# Fitting a minibinder to a RovC-like DNA-binding domain

Let's begin with a glutamate. It sat beside a leucine-rich patch on the target, with tyrosine and arginine side chains from the binder gathered around it. That target was the RovC-like DNA-binding domain-containing protein from Sphingomonadaceae, annotated as a T6SS transcription factor, and its partner was a 92-residue minibinder.

Target sequence: MMSGKHFEDRAPDPPQLTVYDEEHLADYLRLLDADDDGTDWRDIAVRIFGIDPAAEPERAQEMHASHLARARWMTEVGYAWLLGPLATKQR

Starting binder: GERRRRAERFLRRMEERLDEALDERSKDFSAETVELIRDYFRFFFRIVRHLGIDDVDEIRDMLERLLERVARRLGDDDFDPEEFLRFLRSVQ

Predicted structure:
């Protein structure tokens, strides 16, 4: 049995960092890189999520859109949780 | 500008040094541990670039906090964030 990452059909959307986020940092990077390159969502669905976009188009679109949105949130907001309290309190 | 180019050179050197450090310590860490460390650092480098942080001293401070989080996540008595940070600090 292959022990690997499990993708939810929809990425989490709470205002704080989750364990799911920390387990998927590499996948978020791949999504951001693919988005920067203009990669077709159908190729992303196959390569990253391992699902067939022809068989499950709505699932593939939701999985891509939600995880990409979460990846963007991570770079703008969520990263602060990774760094803990900001460096303004040095002593 | 000049500060931005210095920060980008610093980040590229840090990426190279991270790869070297992980290669040198790959016998001491499990493959899962190596990948965990790699994931945190690669995401960190993406964040610094996205935010446009161009103060190398600030980047170092942020990196120290990242290492503290990695150390807590690992829970490994053999992981010494200060030794690892010292290795990365050699980058100028």
């Amino acid at each position: 049995m292959m022990s690997g990452k499990h993708f939810e059909d929809r990425a989490p959307d709470p205002p704080q960092l989750t364990v799911y986020d920390e387990e998927h940092l590499a996948d978020y990077l791949r999504l951001l890189d693919a988005d920067d390159d203009g990669t077709d969502w159908r190729d992303i669905a196959v390569r990253i999520f391992g699902i067939d976009p022809a068989a499950e188009p709505e699932r593939a679109q939701e999985m891509h859109a939600s995880h990409l949105a979460r990846a963007r949130w991570m770079t703008e907001v969520g990263y602060a949780w990774l760094l803990g309290p900001l460096a303004t309190k040095q002593r | 500008g000049e500060r931005r180019r210095r920060a980008e050179r610093f980040l590229r050197r840090m990426e190279e040094r991270l790869d070297e450090a992980l290669d040198e310590r790959s016998k001491d860490f499990s493959a899962e541990t190596v990948e965990l460390i790699r994931d945190y650092f690669r995401f960190f480098f993406r964040i610094v670039r996205h935010l446009g942080i161009d103060d190398v001293d600030e980047i170092r401070d942020m990196l120290e906090r990242l290492l503290e989080r990695v150390a807590r996540r690992l829970g490994d008595d053999d992981f010494d964030p200060e030794e690892f940070l010292r290795f990365l600090r050699s980058v100028q």

Every structure and outcome here came from computing and comparing modelled interfaces, and none was measured.

Our glutamate was E22, met by binder residues Y40, R69 and R73. The binder's second helix lay across target L25, L29, T75 and Y79 and reached the acidic pair D33 and D36, while its third helix covered target L82 and L83. Each mutant was built on, and compared with, the best design so far, which I'll call the reference. All substitutions were in the binder.

## Mutant 1

The M62E + R65V + L66Y variant fell far short of the reference in predicted binding. All three original side chains, on helix 3, had rested against target L83. The mutant could not be placed reliably, so I can only infer that a new carboxylate or a bulky phenol suited this greasy patch poorly.

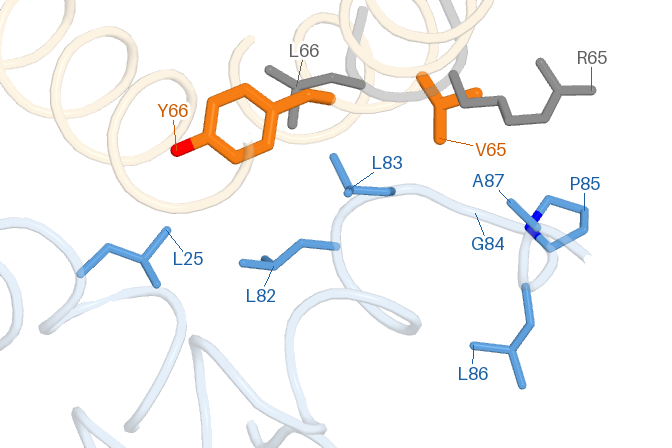
R65V and L66Y near target L82, L83 and A87, with old side chains gray, new ones orange and target residues blue. Dashes in these pictures mark polar contacts in a single prediction; the text goes by what most predictions agree on, which may be fewer bonds.

## Mutant 2

I'd call F43Q + L66F + R73K a heavy loser for predicted binding. Binder F43 had nestled among target L25, L29, M74 and T75, while L66 touched target L83 and R73 paired with E22. No trustworthy complex emerged. Trading a ring for a flexible amide in those nonpolar surroundings was one plausible cost, and extra bulk at 66 another.

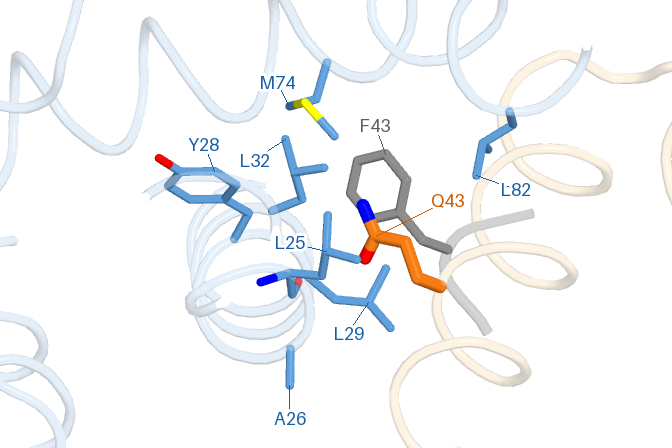
F43Q among target L25, L29 and M74.

## Mutant 3

F43H + H50R + R65F was predicted to leave binding essentially unchanged, so the reference stayed. The new H43 still lay against target L25, L29 and M74, and hydrogen-bonded to the L25 backbone. R50 exchanged contact with target E76 for a salt bridge to D36, and F65 spread over target L82, L83 and G84. Perhaps a flat ring served at 43 even when polar.

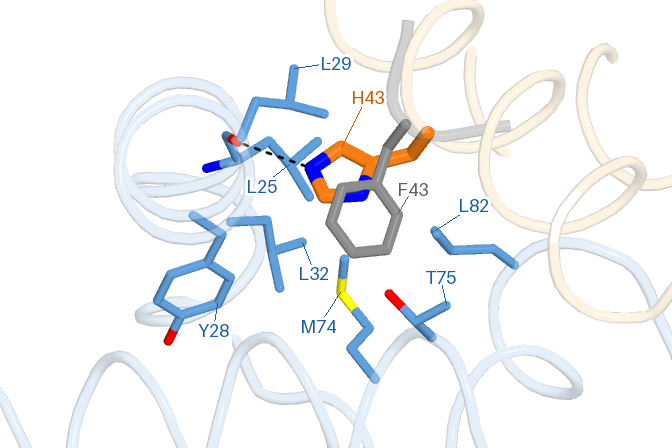
F43H beside target L25, L29 and M74.

## Mutant 4

The Y40K + R69N + R73M variant underperformed the reference in modelled binding. K40 replaced tyrosine's hydrogen bond to target E22 with a salt bridge but no longer reached L82. Both arginine bridges to E22 vanished: N69 bonded to the target's L82 backbone, and M73 found no lasting partner. The lysine apparently could not repay those combined losses.

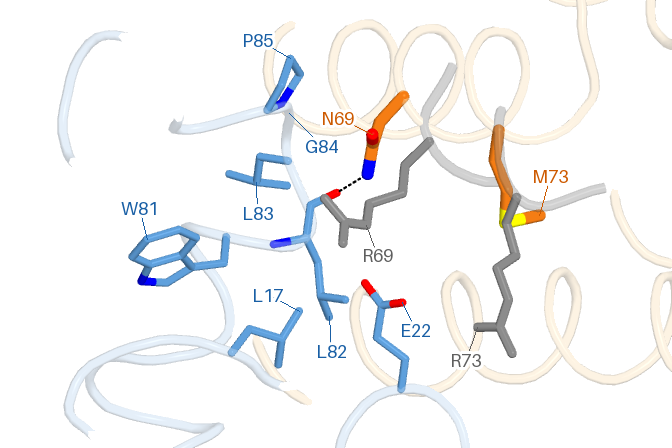
R69N and R73M near target E22, W81 and L82.

## Mutant 5

I'd put I47K + R69K down as a predicted loser for binding. K47 kept isoleucine's contact with target Y79 and hydrogen-bonded to the M74 and T75 backbone. K69 gave up target E22, bonding to the backbone of W81 and G84. The binder shifted, and its Y40 came off target L82, so the new hydrogen bonds may have come at the expense of packing.

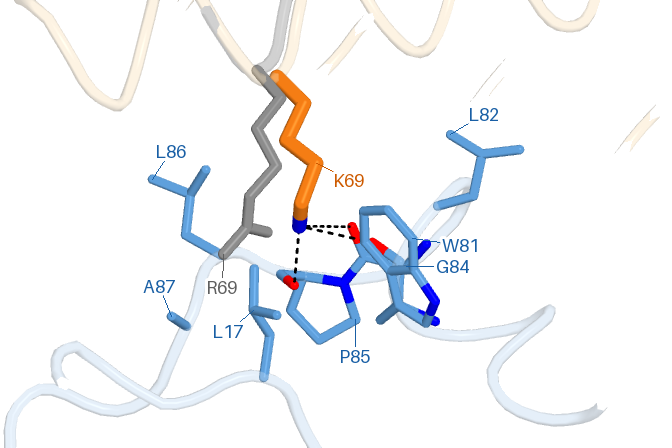
R69K beside target W81, G84 and L86.

## Mutant 6

I47V + D61R was predicted to strengthen binding, and it became the reference. Isoleucine had touched target Y79, whereas the smaller valine touched both T75 and Y79, and binder F43 now reached target Y79 and L82. Trimming the side chain may have let helix 2 settle more snugly. Position 61 stayed off the interface, though I can't exclude an effect of its charge reversal.

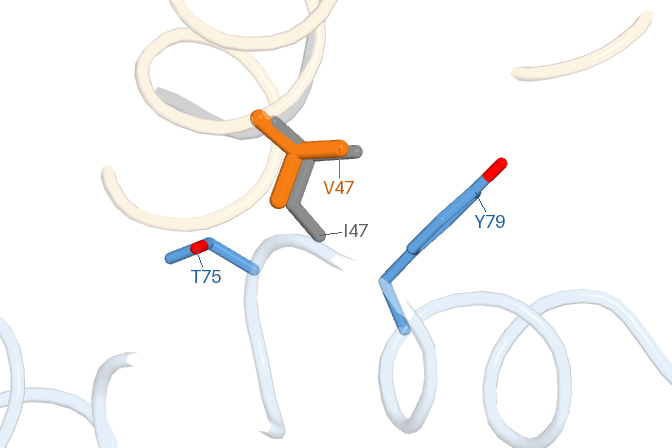
I47V against target T75 and Y79.

## Mutant 7

The F44M + L51H + R65L variant outperformed the reference in predicted binding and replaced it. Where F44 had lacked a stable partner, flexible M44 reached target Y79, L82 and L83. H51 kept leucine's contact with target Y79, added E76 and hydrogen-bonded to the T75 backbone. L65 stayed on target L83 without arginine's backbone hydrogen bond. Fuller hydrophobic coverage and the new polar bond could both have helped.

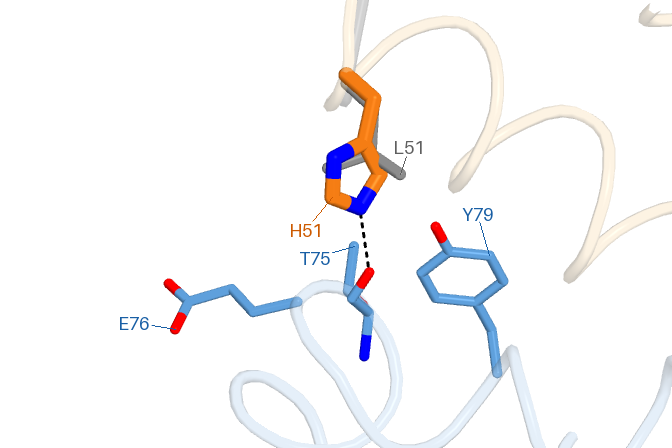
L51H beside target T75, E76 and Y79.

## Mutant 8

I'd call D39G + M44I neutral for predicted binding, and it was not kept. D39 had leaned on target A26, which glycine only grazed. Branched I44 held target Y79 but lost L82 and L83, while binder R73 gained a salt bridge to target E23. That bridge may have offset the thinner packing.

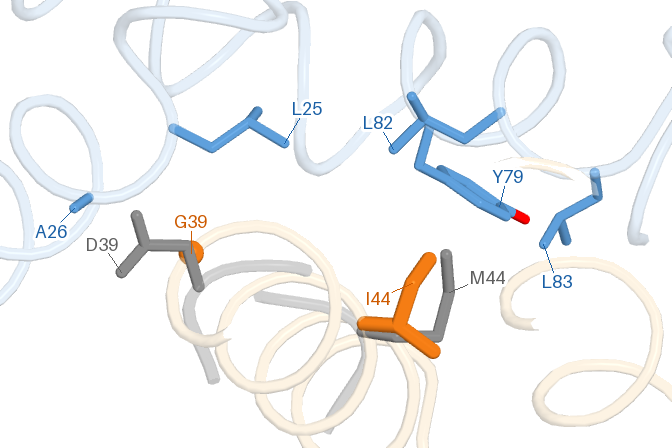
M44I and D39G near target A26, Y79, L82 and L83.

## Mutant 9

In our calculations, E2R + L65A + R86A left predicted binding about where it was. Positions 2 and 86, on helices 1 and 4, engaged the target neither before nor after. Alanine at 65 still touched target L83, suggesting that leucine's full bulk was unnecessary there. The reference stood.

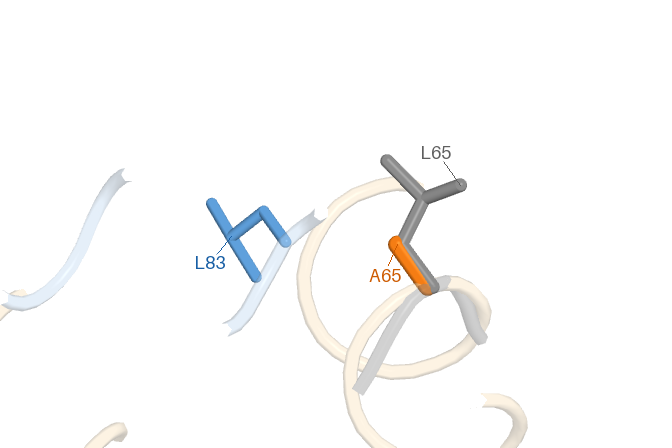
L65A against target L83.

## Mutant 10

The A21Y + R42S + E68G variant beat the reference in modelled binding, and all three substitutions were carried forward. Positions 21 and 68 had no persistent target partners, and S42 merely brushed target L29, as arginine had. Binder F43 even lost its hold on target Y79 and L82. The contacts did not explain this gain.

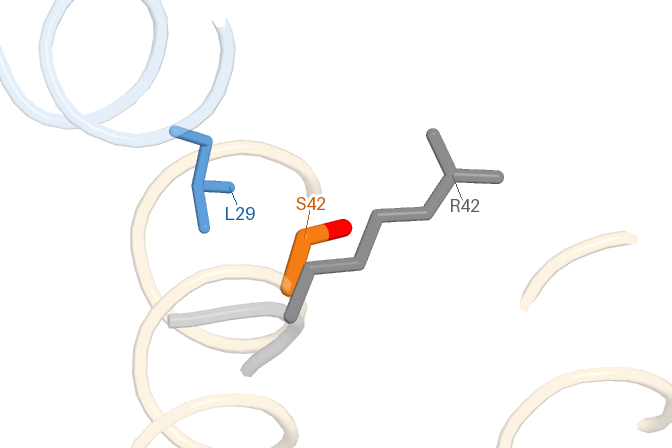
R42S near target L29.

## Mutant 11

I'd describe H50L + D57A + D77P as neutral for computed binding, so the reference held. Leucine lay on target T75 and E76 just as histidine had, and binder F43 regained target L82. Position 57 and loop position 77 remained outside the interface. Position 50 seemed to supply packing that did not require an imidazole.

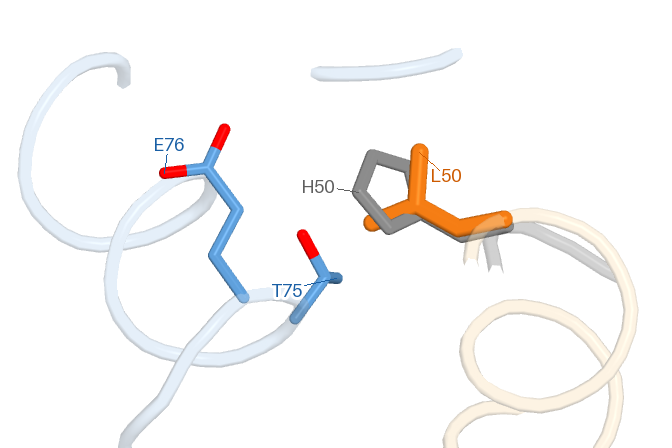
H50L against target T75 and E76.

## Mutant 12

D39F + V47M + H51W was predicted to weaken binding sharply. V47 and H51 had fitted against target T75 and Y79, with H51 bonded to the backbone, while D39 had skimmed target L25 and A26. Every replacement was larger, so I suspect crowding, but the mutant gave no dependable arrangement in which to check that.

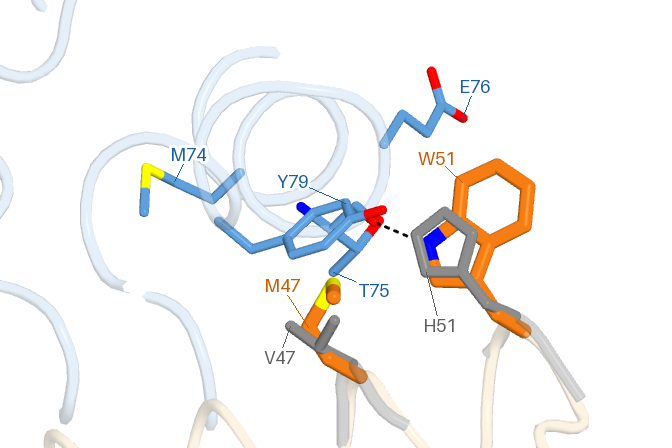
H51W and V47M near target M74, T75, E76 and Y79.

## Mutant 13

The H50L + R72E variant paralleled the reference in predicted binding and was set aside. Leucine again took over histidine's contacts with target T75 and E76, and neither residue at 72 engaged the target. Seeing this with different companions strengthened the case that position 50 accepted either side chain.

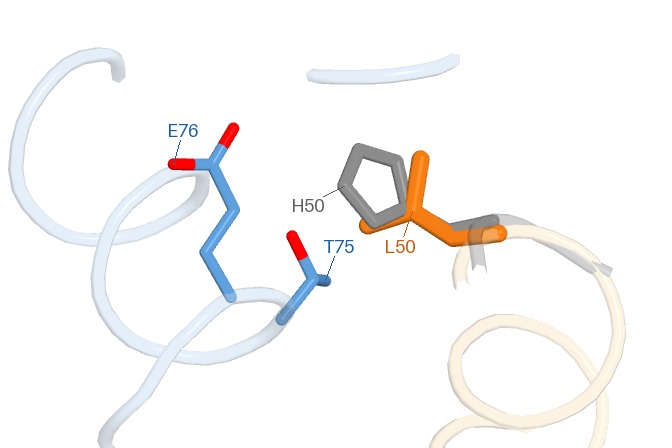
H50L alongside target T75 and E76.

## Mutant 14

I'd call D39K + H51I + R72A a draw for predicted binding, leaving the reference in place. Unlike the loosely touching aspartate, K39 lay along target L25 and A26 and hydrogen-bonded to the E22 backbone. I51 kept target Y79 but surrendered E76 and the bond to T75. With position 72 still uninvolved, a gain at one end of helix 2 may have balanced a loss at the other.

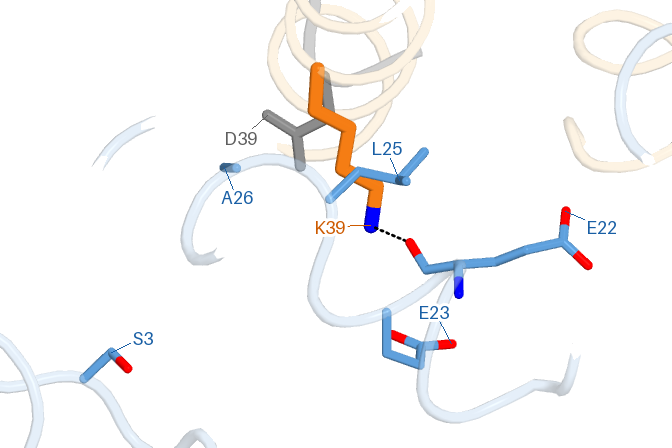
D39K beside target E22, L25 and A26.

## Mutant 15

E35D + M62K + R73H was predicted to make little difference to binding and was not adopted. D35 lost a faint contact with target M2. K62 rested on target L83 as methionine had, presumably through its hydrocarbon stem. H73 replaced the salt bridge to target E22 with a hydrogen bond, hinting that a polar partner sufficed there.

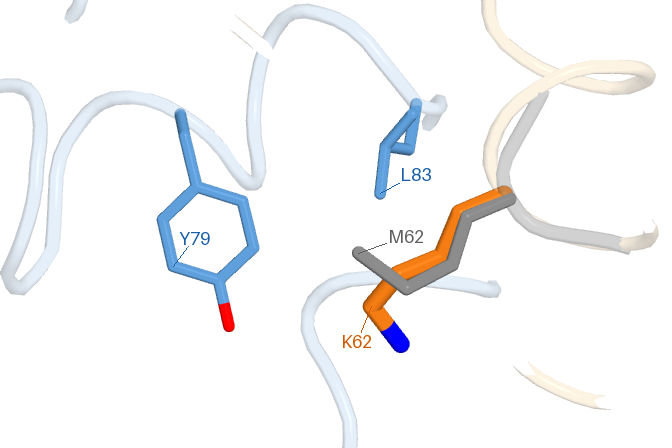
M62K near target Y79 and L83.

## Mutant 16

The R46Y + L66F variant badly underperformed the reference in modelled binding. R46 had crossed target L29 and L32 to form salt bridges with D33 and D36. Tyrosine preserved the packing and added T75, but offered the acids only a hydrogen bond to D36. F66 stayed on target L82, while binder Y40 and M44 both lost it. Lost charge pairing, crowding around L82, or both could have been responsible.

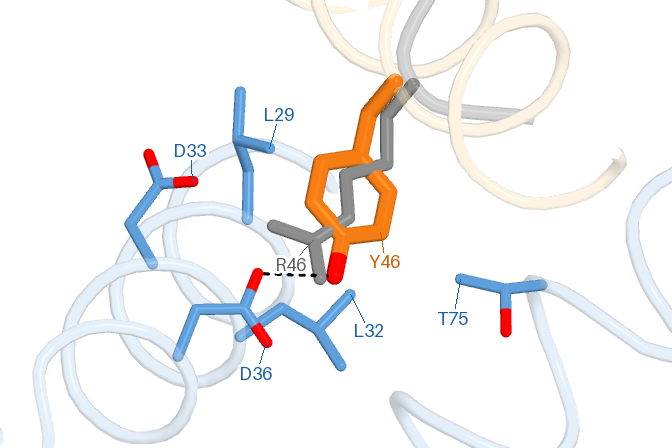
R46Y among target L29, L32, D33 and D36.

## Mutant 17

I'd rate F43V + R46N + R73H a major loser for predicted binding. F43 had covered target L25 and M74, R46 had bridged to D33 and D36, and R73 to E22. The mutant's placement was too uncertain to interpret. Because R73H had been tolerated earlier, my suspicion fell on the missing ring at 43 and the short, uncharged asparagine at 46.

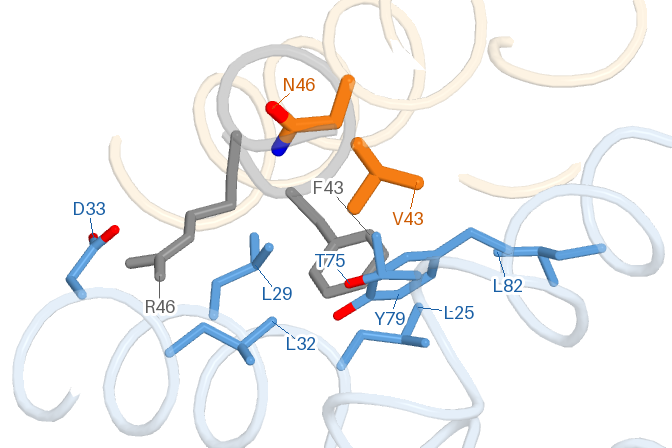
F43V and R46N near target L25, L29, L32 and D33.

## Mutant 18

In our calculations, E35D + L65I left expected binding much the same, and the reference remained. The shorter acid again dropped its glancing contact with target M2, and binder M44 slipped off target Y79. Isoleucine took leucine's place on target L83, consistent with a position that was undemanding about shape.

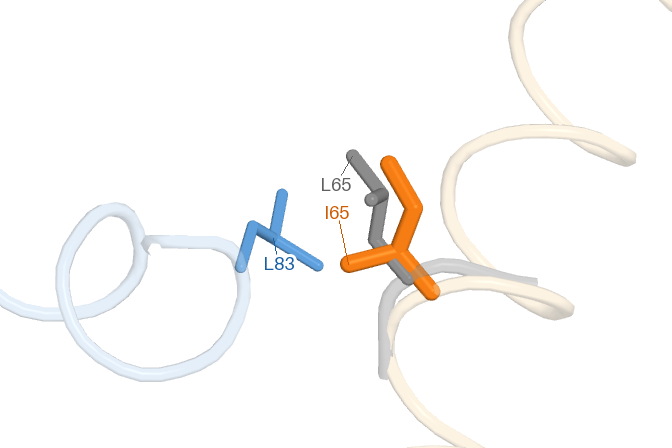
L65I against target L83.

## Mutant 19

The E32S + D39K + R69L variant roughly matched the reference in predicted binding and did not replace it. Position 32 stayed clear of the target. L69 retained target L82 but lost the salt bridge to E22, while K39 again bonded to that glutamate's backbone and lay over L25 and A26. Either the bridge was dispensable or the lysine compensated.

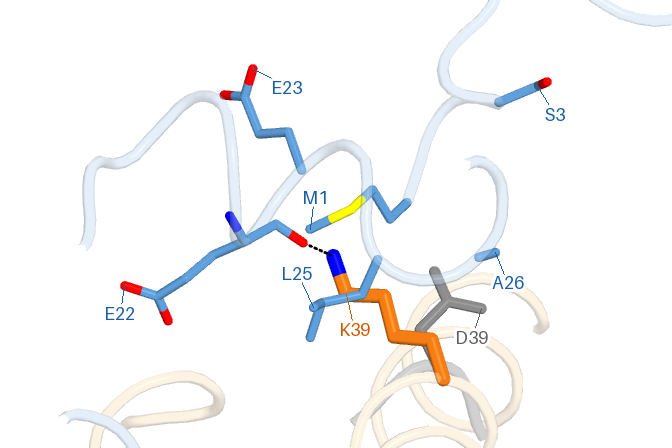
D39K alongside target E22, L25 and A26.

## What the target favored

The best design was mutant 10, with predicted binding far better than the start's and a confidently modelled interface. It carried I47V + D61R, F44M + L51H + R65L and A21Y + R42S + E68G.

Final binder: GERRRRAERFLRRMEERLDEYLDERSKDFSAETVELIRDYFSFMFRVVRHHGIDDVDEIRRMLELLLGRVARRLGDDDFDPEEFLRFLRSVQ

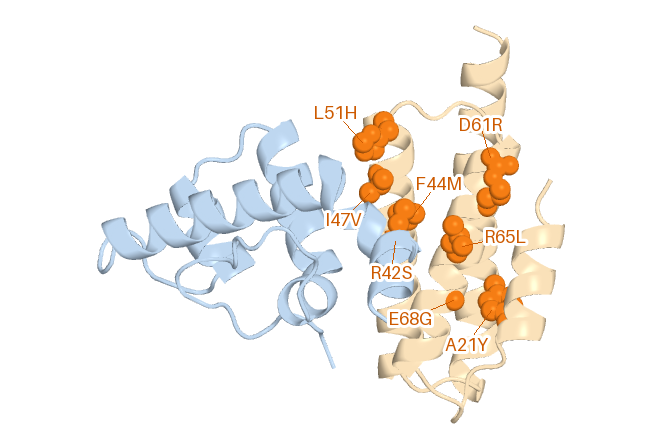
The final complex, with the target pale blue, the binder pale orange and side chains that differ from the start as orange spheres.

So what should you take home? Substitutions always came in groups, so these preferences are inferences. Along binder helix 2, the predictions favored a ring at 43 against target L25 and M74, and arginine at 46, long enough to cross L29 and L32 and charged to meet D33 and D36. Around target T75 and Y79, they favored compact valine at binder position 47 and hydrogen-bonding histidine at 51, with methionine at 44 extending toward target L82 and L83. Isoleucine was tolerated at 44 and 51.

Our opening glutamate, E22, was served by binder Y40, which also covered target L82, and by arginines at 69 and 73, each replaceable in some company. Leucine suited binder position 66, while 50, 62 and 65 accepted other side chains that preserved their packing.

The predictions argued against mutants that removed the ring at 43 or the arginine at 46, lengthened 47, put an aromatic at 66, or replaced all of the glutamate's partners at once. They favored a close hydrophobic fit in the middle, with positive or hydrogen-bonding partners for the target's acids on either side.